# Tuning a helical minibinder against CdaR

The target was the carbohydrate diacid transcriptional activator CdaR from Haploplasma axanthum, possibly a single domain of it: MQFIYFEMKTKINEYSNIIIEIFSQAIDIDNYLINDYNMIIFFNYSTGGIKELVESLASDIYSKFLVYESINYKNKEELEQALKIFLKVKDKLAYNKVYLDNKIFLSEISEVTEDVKKLVLSEYYKDKEMYKTIKIFLENNQNASNASKELFLHRNTLNQRLDKFQVITGFNVKNFIDGYLIYQIVK

The starting design was a 68-residue minibinder: MAKLSKDLEDIRFFISTFFIRLEYNPNTEKQIKEFEEYVKDNPDAMKIFEEKLKAFRKKMKKKKKKKQ

Predicted starting complex, target first:
Amino acid sequence: MQFIYFEMKTKINEYSNIIIEIFSQAIDIDNYLINDYNMIIFFNYSTGGIKELVESLASDIYSKFLVYESINYKNKEELEQALKIFLKVKDKLAYNKVYLDNKIFLSEISEVTEDVKKLVLSEYYKDKEMYKTIKIFLENNQNASNASKELFLHRNTLNQRLDKFQVITGFNVKNFIDGYLIYQIVK
Amino acid sequence: MAKLSKDLEDIRFFISTFFIRLEYNPNTEKQIKEFEEYVKDNPDAMKIFEEKLKAFRKKMKKKKKKKQ
Repeated sequence: MQFIYFEMKTKINEYSNIIIEIFSQAIDIDNYLINDYNMIIFFNYSTGGIKELVESLASDIYSKFLVYESINYKNKEELEQALKIFLKVKDKLAYNKVYLDNKIFLSEISEVTEDVKKLVLSEYYKDKEMYKTIKIFLENNQNASNASKELFLHRNTLNQRLDKFQVITGFNVKNFIDGYLIYQIVK
Repeated sequence: MAKLSKDLEDIRFFISTFFIRLEYNPNTEKQIKEFEEYVKDNPDAMKIFEEKLKAFRKKMKKKKKKKQ
């Protein structure tokens, strides 16, 4: 299950029907909550293209707005905890971007607190073995053979850990920018 | 507004996320009254709502004291 958080600087209520209609093109909306300045949408699957829909919506809405797309959570309890953290830390954003996933969020946040790390790393927050795996992989210039030797792991085991990290968090540490961002919070 | 689910876990989740979001909302009493009307006719939802509302009001009193 995922959530999308929508926030406007002005009252949202005249746009809420348009927002629901547009997002229904890409996601199976399970439920939603609306108040004066924000909306949250819950869904279980996406056909993709949410970023493109959000950027298209920016040409149709006169007011400035922010959209955050969460990662996928195993259950409602984990989603609820992530929503709490996001709402707590979102005021540290500079609002330079209309669309945020966790990659853009981590690059745009003014301060990387423990709450920010918990939101981004999800189940891997303070996972000592995953931190060590990623740190050593990156410090070996993203060379899986050298990193697996230093970690005393089979190369396939190392790659499986990094793949699982990507599936959960959305960060591919084999990519330089993703690796740079994650290195700053696991080092 | 979407119809309220008949599943107790979905009801609990929906009410919980409503109050979580209100912690960061500048005008909460209007939204609370509107949400009460939405859940009023389901006794299980109303019970959960009253429990969460009491906890929410207690939490917001603590937040005001810390800012002073």

The site on the target combined a helical face, running from Lys76 to Lys88, with strands bearing Asn31, Leu33, Ile40 and Phe42 and a polar turn around Asn35. The binder laid its first helix across this largely hydrophobic surface. All structures and binding effects described here were computed, and none was measured.

## Trial 1: D10S

With D10S, predicted affinity slipped. Asp10, in the binder's first helix, had formed a salt bridge with target Lys76, and the variant had no reliable pose. Serine is short and uncharged, so losing the ion pair was the likely cost.

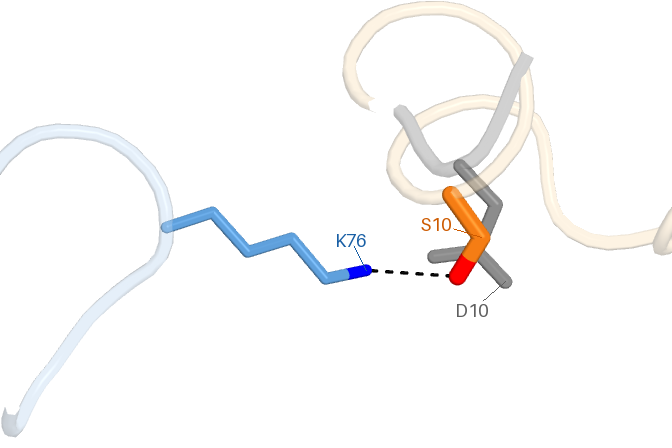
D10S beside target Lys76, with the old side chain gray, the new one orange and target residues blue. Each close-up shows one of several predicted models, with close polar atoms joined by dashes; the text counts only contacts that most of the models share.

## Trial 2: F18V

If F18V were made, binding would probably be severely compromised. Phe18, in the first helix, had only grazed target Leu33, yet the valine variant could not be placed with confidence. So light a contact did not explain the loss; the ring may have supported the binder's own fold.

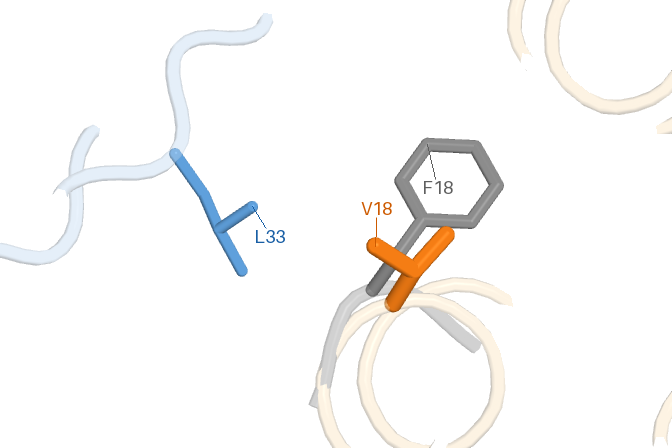
F18V beside target Leu33.

## Trial 3: Y24M

For Y24M, the prediction was weaker binding. Binder Tyr24 had rested against target Leu87 and Lys88, and no dependable pose emerged with methionine. A flat ring may cover these side chains better than a flexible chain does.

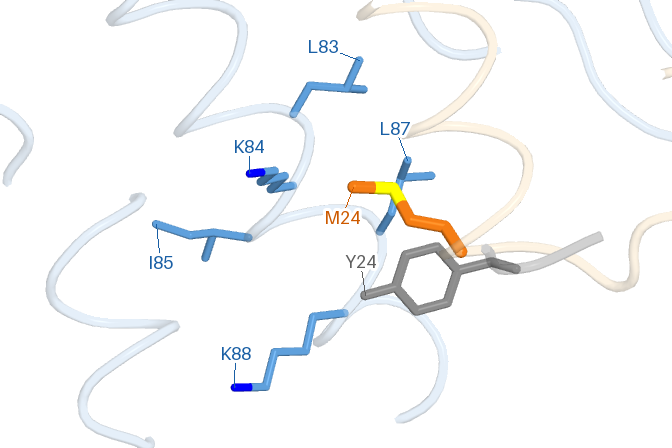
Y24M, laid onto the earlier pose, with target Leu83, Lys84, Ile85, Leu87 and Lys88.

## Trial 4: F18P

Carrying F18P, the modelled complex appeared far less stable than that of the working design, and its pose was uncertain. Like valine, proline removed the ring near target Leu33. It also lacks a backbone amide hydrogen and may have distorted the binding helix.

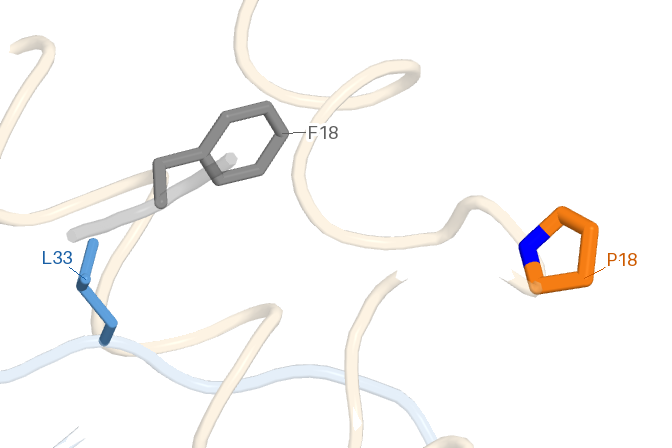
F18P, laid onto the earlier pose, beside target Leu33.

## Trial 5: I20K

I20K sent predicted binding sharply downward. Binder Ile20 had nestled against Glu80, Leu83 and Lys84 on the target helix. The variant had no trustworthy pose, but lysine would plausibly have put a charge against the leucine and close to another lysine.

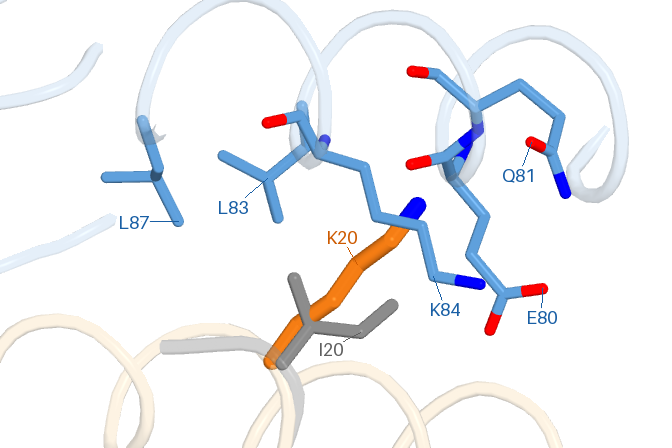
I20K, laid onto the earlier pose, with target Glu80, Gln81, Leu83, Lys84 and Leu87.

## Trial 6: F13Y/T17F

Where F13Y/T17F was made, computed affinity fell steeply. Binder Phe13 had contacted target Met1, Phe42, Lys76, Leu79 and Glu80, while Thr17 met Phe42 and Leu83. No convincing pose remained. Enlarging both central residues may have crowded the interface, though neither mutation could be blamed individually.

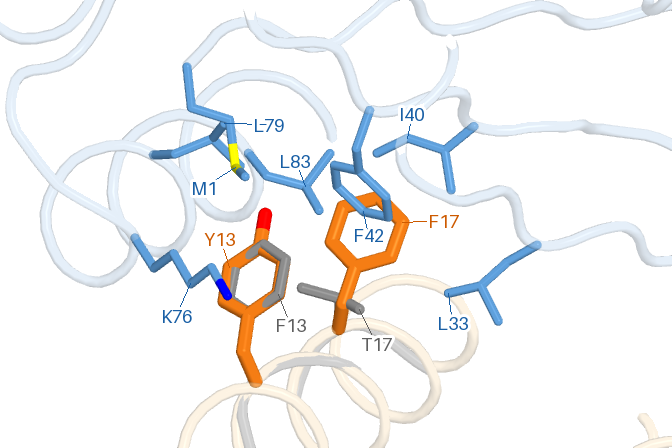
F13Y/T17F, laid onto the earlier pose, with target residues including Phe42, Lys76, Leu79 and Leu83.

## Trial 7: R21H

R21H would probably improve binding greatly. Binder Arg21 had hydrogen-bonded to the target's Leu33 backbone and Asn38, and touched Ile40 and Leu87. Histidine gave up the backbone bond and Leu87, but lay against Leu33 and Ile40 while bonding to both Asn35 and Asn38.

Elsewhere, the backbones of binder Met1 and Ala2 gained hydrogen bonds to target Tyr32 and Asn31, and binder Phe14 reached target Phe42. A compact polar side chain may have let the binder settle more closely. This variant became the working design.

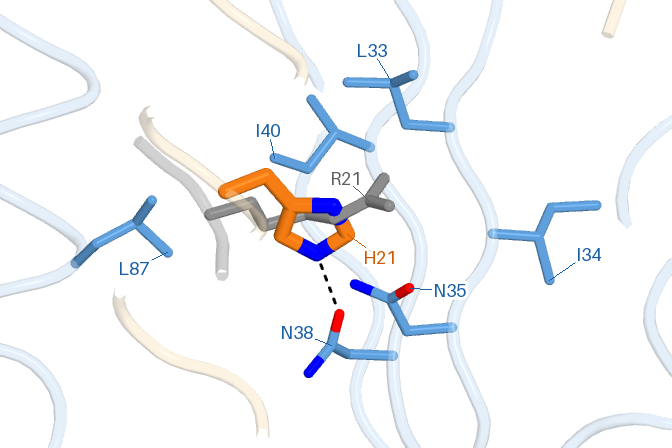
R21H among target Leu33, Ile34, Asn35, Asn38, Ile40 and Leu87.

## Trial 8: T17L

The computed consequence of T17L was stronger binding. Binder Thr17 had touched target Phe42 and Leu83; leucine met Phe42, Leu79 and Glu80. Binder Phe13 lost its contact with Phe42, while binder Met1 gained one with target Leu33. Leucine is more hydrophobic than threonine and favors helices, both of which probably suited this central position. T17L was carried forward.

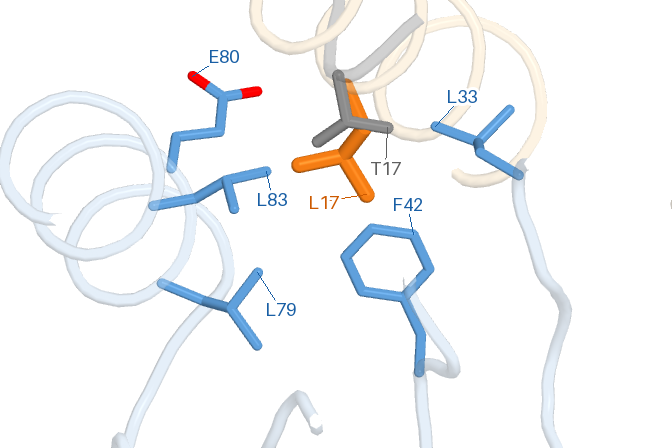
T17L among target Leu33, Phe42, Leu79, Glu80 and Leu83.

## Trial 9: M1Q/Y24F

Carrying M1Q/Y24F, the modelled complex appeared about as stable as before. Binder Phe24 covered target Leu87 and Lys88 as tyrosine had. At the binder's N-terminus, Gln1 only brushed target Tyr32, losing methionine's backbone bond there and its contact with Leu33. Bonds from binder Ala2 and Tyr38 to target Asn31 also disappeared. The contacts did not explain why these losses cost so little, and neither mutation was kept.

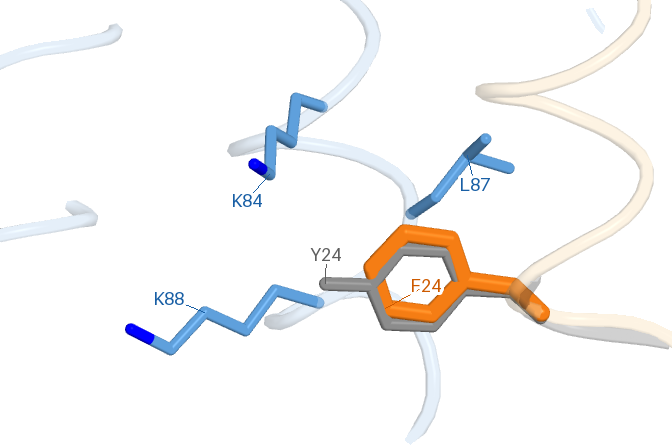
Y24F beside target Lys84, Leu87 and Lys88.

## Trial 10: Y24F/Q31Y

Y24F/Q31Y moved predicted binding upward. Phe24 again preserved the contacts with target Leu87 and Lys88. In the binder's second helix, Gln31 had simply leaned on target Asn35; tyrosine did so too and added hydrogen bonds to the backbone and side chain of Asp36. Those bonds offered a plausible explanation, but neither mutation was tested alone. Both entered the working design.

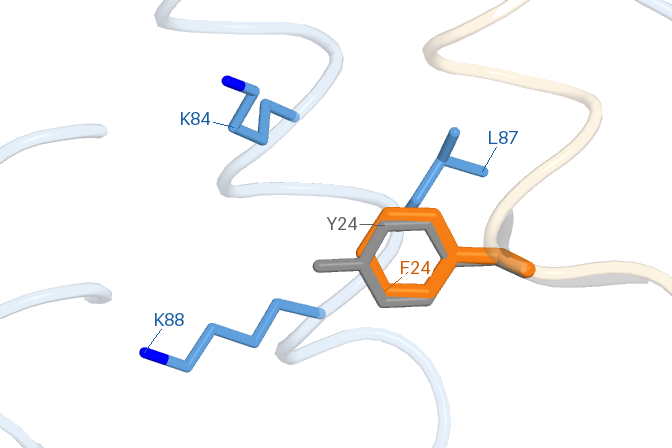
Y24F with target Lys84, Leu87 and Lys88.

## Trial 11: A55E

Where A55E was made, predicted affinity was preserved. This position in the binder's third helix made no lasting target contact as either residue, so the new charge had no evident partner. Ala55 was retained.

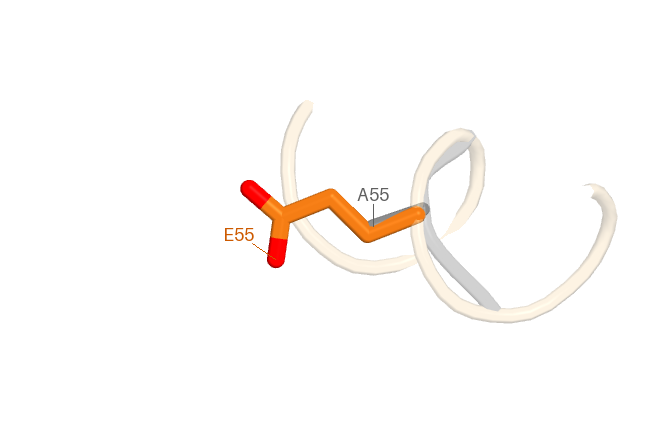
A55E, with no target residue near enough to be drawn.

## Trial 12: M1Q/N27E

M1Q/N27E would probably compromise binding. Binder Gln1 kept the backbone bond to target Tyr32 but lost Leu33, while loop position 27 stayed clear of the target. The binder also lost the bonds from Ala2 to Asn31 and from Tyr31 to the Asp36 backbone, along with Phe14's contact with Phe42. Because M1Q had been tolerated in another pairing, the decline could not be assigned to it alone. The pair was discarded.

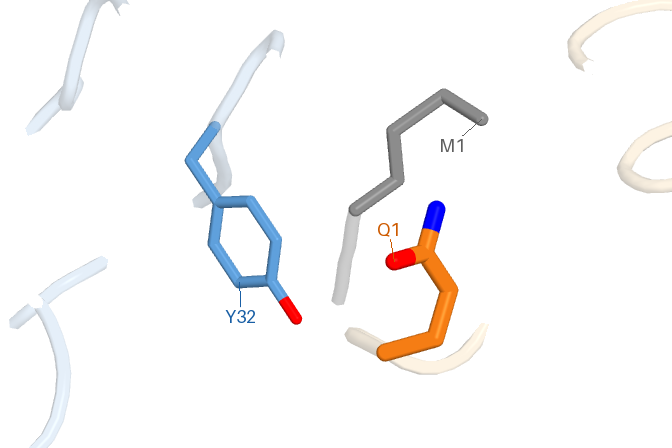
M1Q beside target Tyr32, with the old binder laid onto the new pose.

## Trial 13: H21N

For H21N, the prediction was that binding held. In the working design, His21 touched target Leu33, Asn35 and Ile40 and bonded to Asn38. Asparagine kept Leu33 and bonded to Asn35 instead, while binder Asn25 lost its own bond to Asn35. Either compact polar residue seemed to suit the site, and histidine stayed.

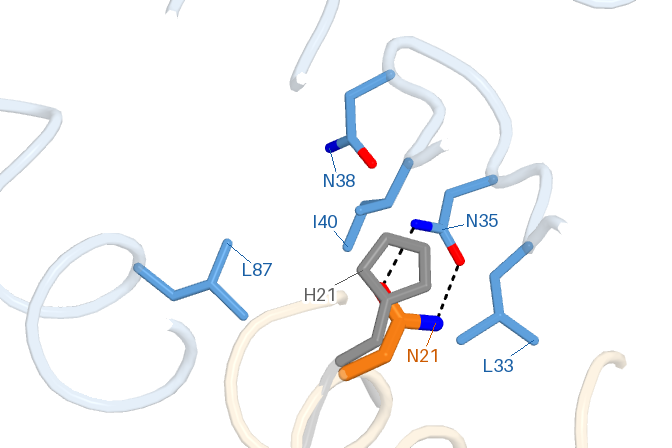
H21N among target Leu33, Asn35, Asn38, Ile40 and Leu87.

## Trial 14: F14N

With F14N, the modelled complex appeared less stable. Binder Phe14 had spread across target Asn31, Tyr32, Leu33 and Phe42. Asparagine offered only a hydrogen bond to Asn31, and binder Met1 and Ala2 lost contacts with the same strand. The polar bond apparently could not replace broad hydrophobic packing, so Phe14 remained.

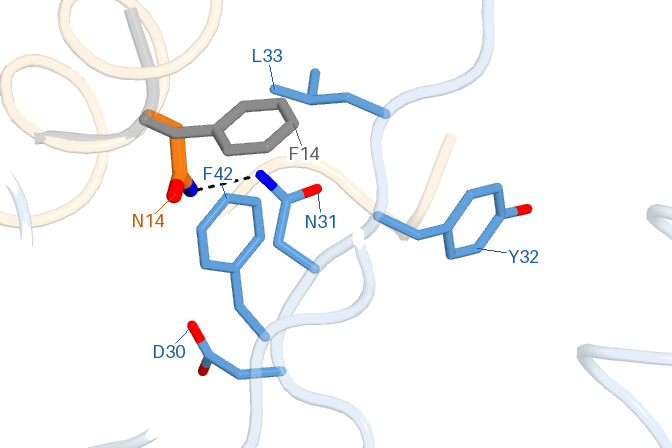
F14N against target Asp30, Asn31, Tyr32, Leu33 and Phe42.

## Trial 15: A2P/N42H

A2P/N42H moved predicted binding in neither direction. Binder Pro2, lacking an amide hydrogen, lost alanine's backbone bond to target Asn31 but lay against Asn31 and Tyr32. Binder Met1 lost its hold on the strand, Phe14 lost target Phe42, and binder loop position 42 had no steady target contact before or after. The new packing may have offset the losses. Neither mutation was adopted.

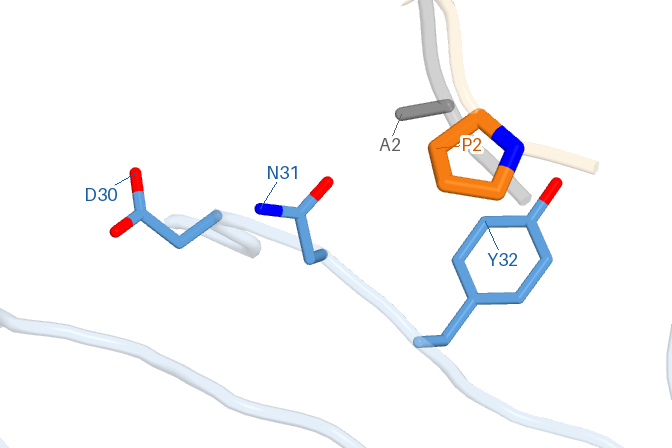
A2P beside target Asp30, Asn31 and Tyr32.

## Trial 16: F13Y

With F13Y alone, computed affinity was maintained. Binder Phe13 had touched target Met1, Lys76, Leu79 and Glu80; tyrosine kept only Lys76, and binder Leu17 lost Leu79. This tolerance pointed to T17F, or the combination, as the problem in trial 6, although the surrounding design had since changed. Phe13 was kept.

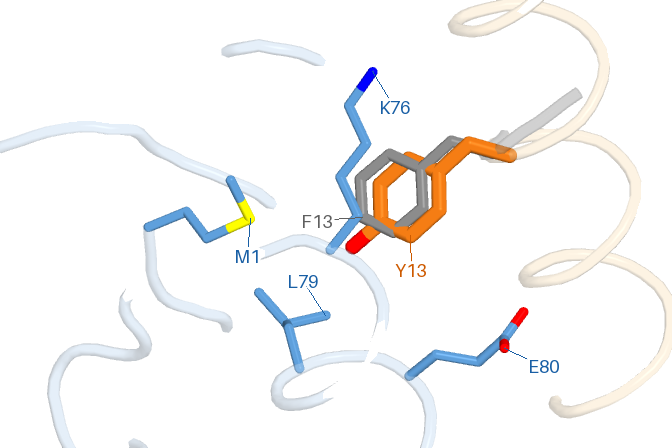
F13Y among target Met1, Lys76, Leu79 and Glu80.

## Trial 17: N25D

If N25D were made, binding would probably be little changed. Asn25, in a binder loop, had bonded to target Asn35 and Asn38. Aspartate, whose side chain can only accept hydrogen bonds, kept just Asn35, but binder His21 gained a bond to that residue. The exchange seemed even, and Asn25 stayed.

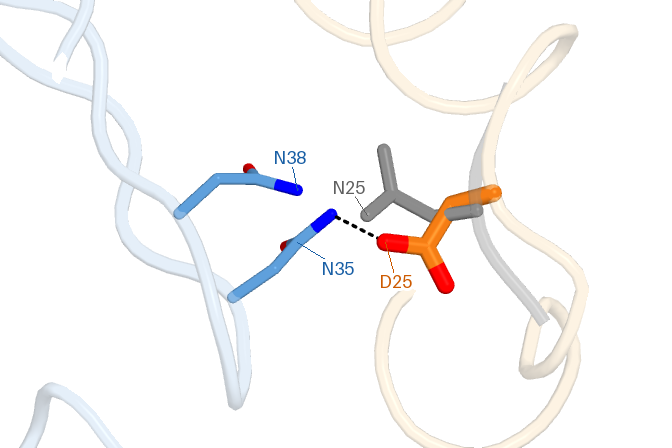
N25D beside target Asn35 and Asn38.

## Trial 18: A2I

The computed effect of A2I was that binding held steady. Binder Ile2 kept the backbone bond to target Asn31 and extended its packing to Ile29 and Tyr32, while binder Met1 lost Leu33. Extra contact at this edge brought no clear benefit, and the mutation was not adopted.

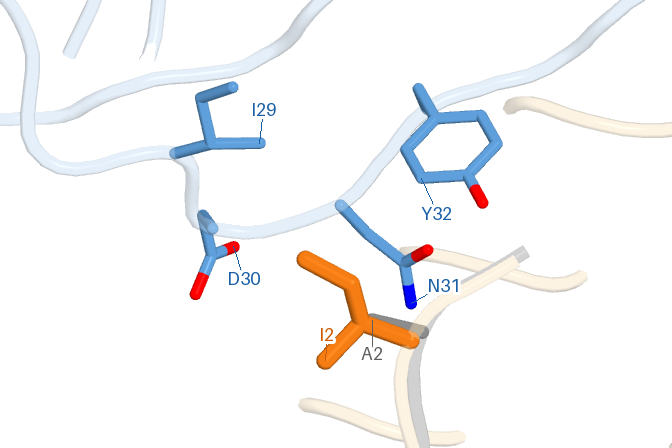
A2I beside target Ile29, Asp30, Asn31 and Tyr32.

## The final design

The best design came from trial 10 and carried T17L/R21H/Y24F/Q31Y. It had a confidently modelled interface and was predicted to bind far better than the start.

Final sequence: MAKLSKDLEDIRFFISLFFIHLEFNPNTEKYIKEFEEYVKDNPDAMKIFEEKLKAFRKKMKKKKKKKQ

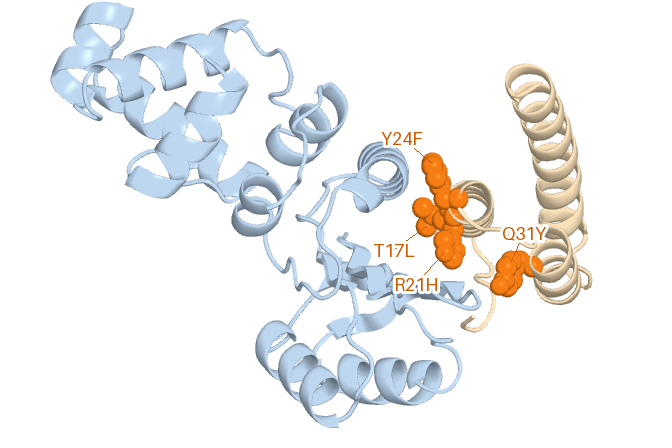
The final complex, with the target pale blue, the binder pale orange and side chains that differ from the start as orange spheres.

## What the target wants from a binder

The predictions favored a helix with a hydrophobic face: an aromatic ring at 13, Phe14 over the target strands, Leu17 against target Phe42 and Leu79, and Ile20 against Leu83. Position 24 suited an aromatic ring beside target Leu87 and Lys88, and Phe18 mattered despite its modest contact.

Around this core, they favored Asp10 paired with target Lys76 and a compact polar residue at 21, histidine or asparagine, facing target Asn35 and Asn38. Tyr31, bonded to target Asp36, helped at least in combination with Phe24. Binder positions 2, 25 and 55 tolerated the substitutions tried without gain.

The changes to avoid, by these predictions, were removing the charge at 10, shrinking the rings at 14 or 18, placing lysine at 20 or methionine at 24, reverting to arginine at 21, and crowding 13 and 17 with larger rings together.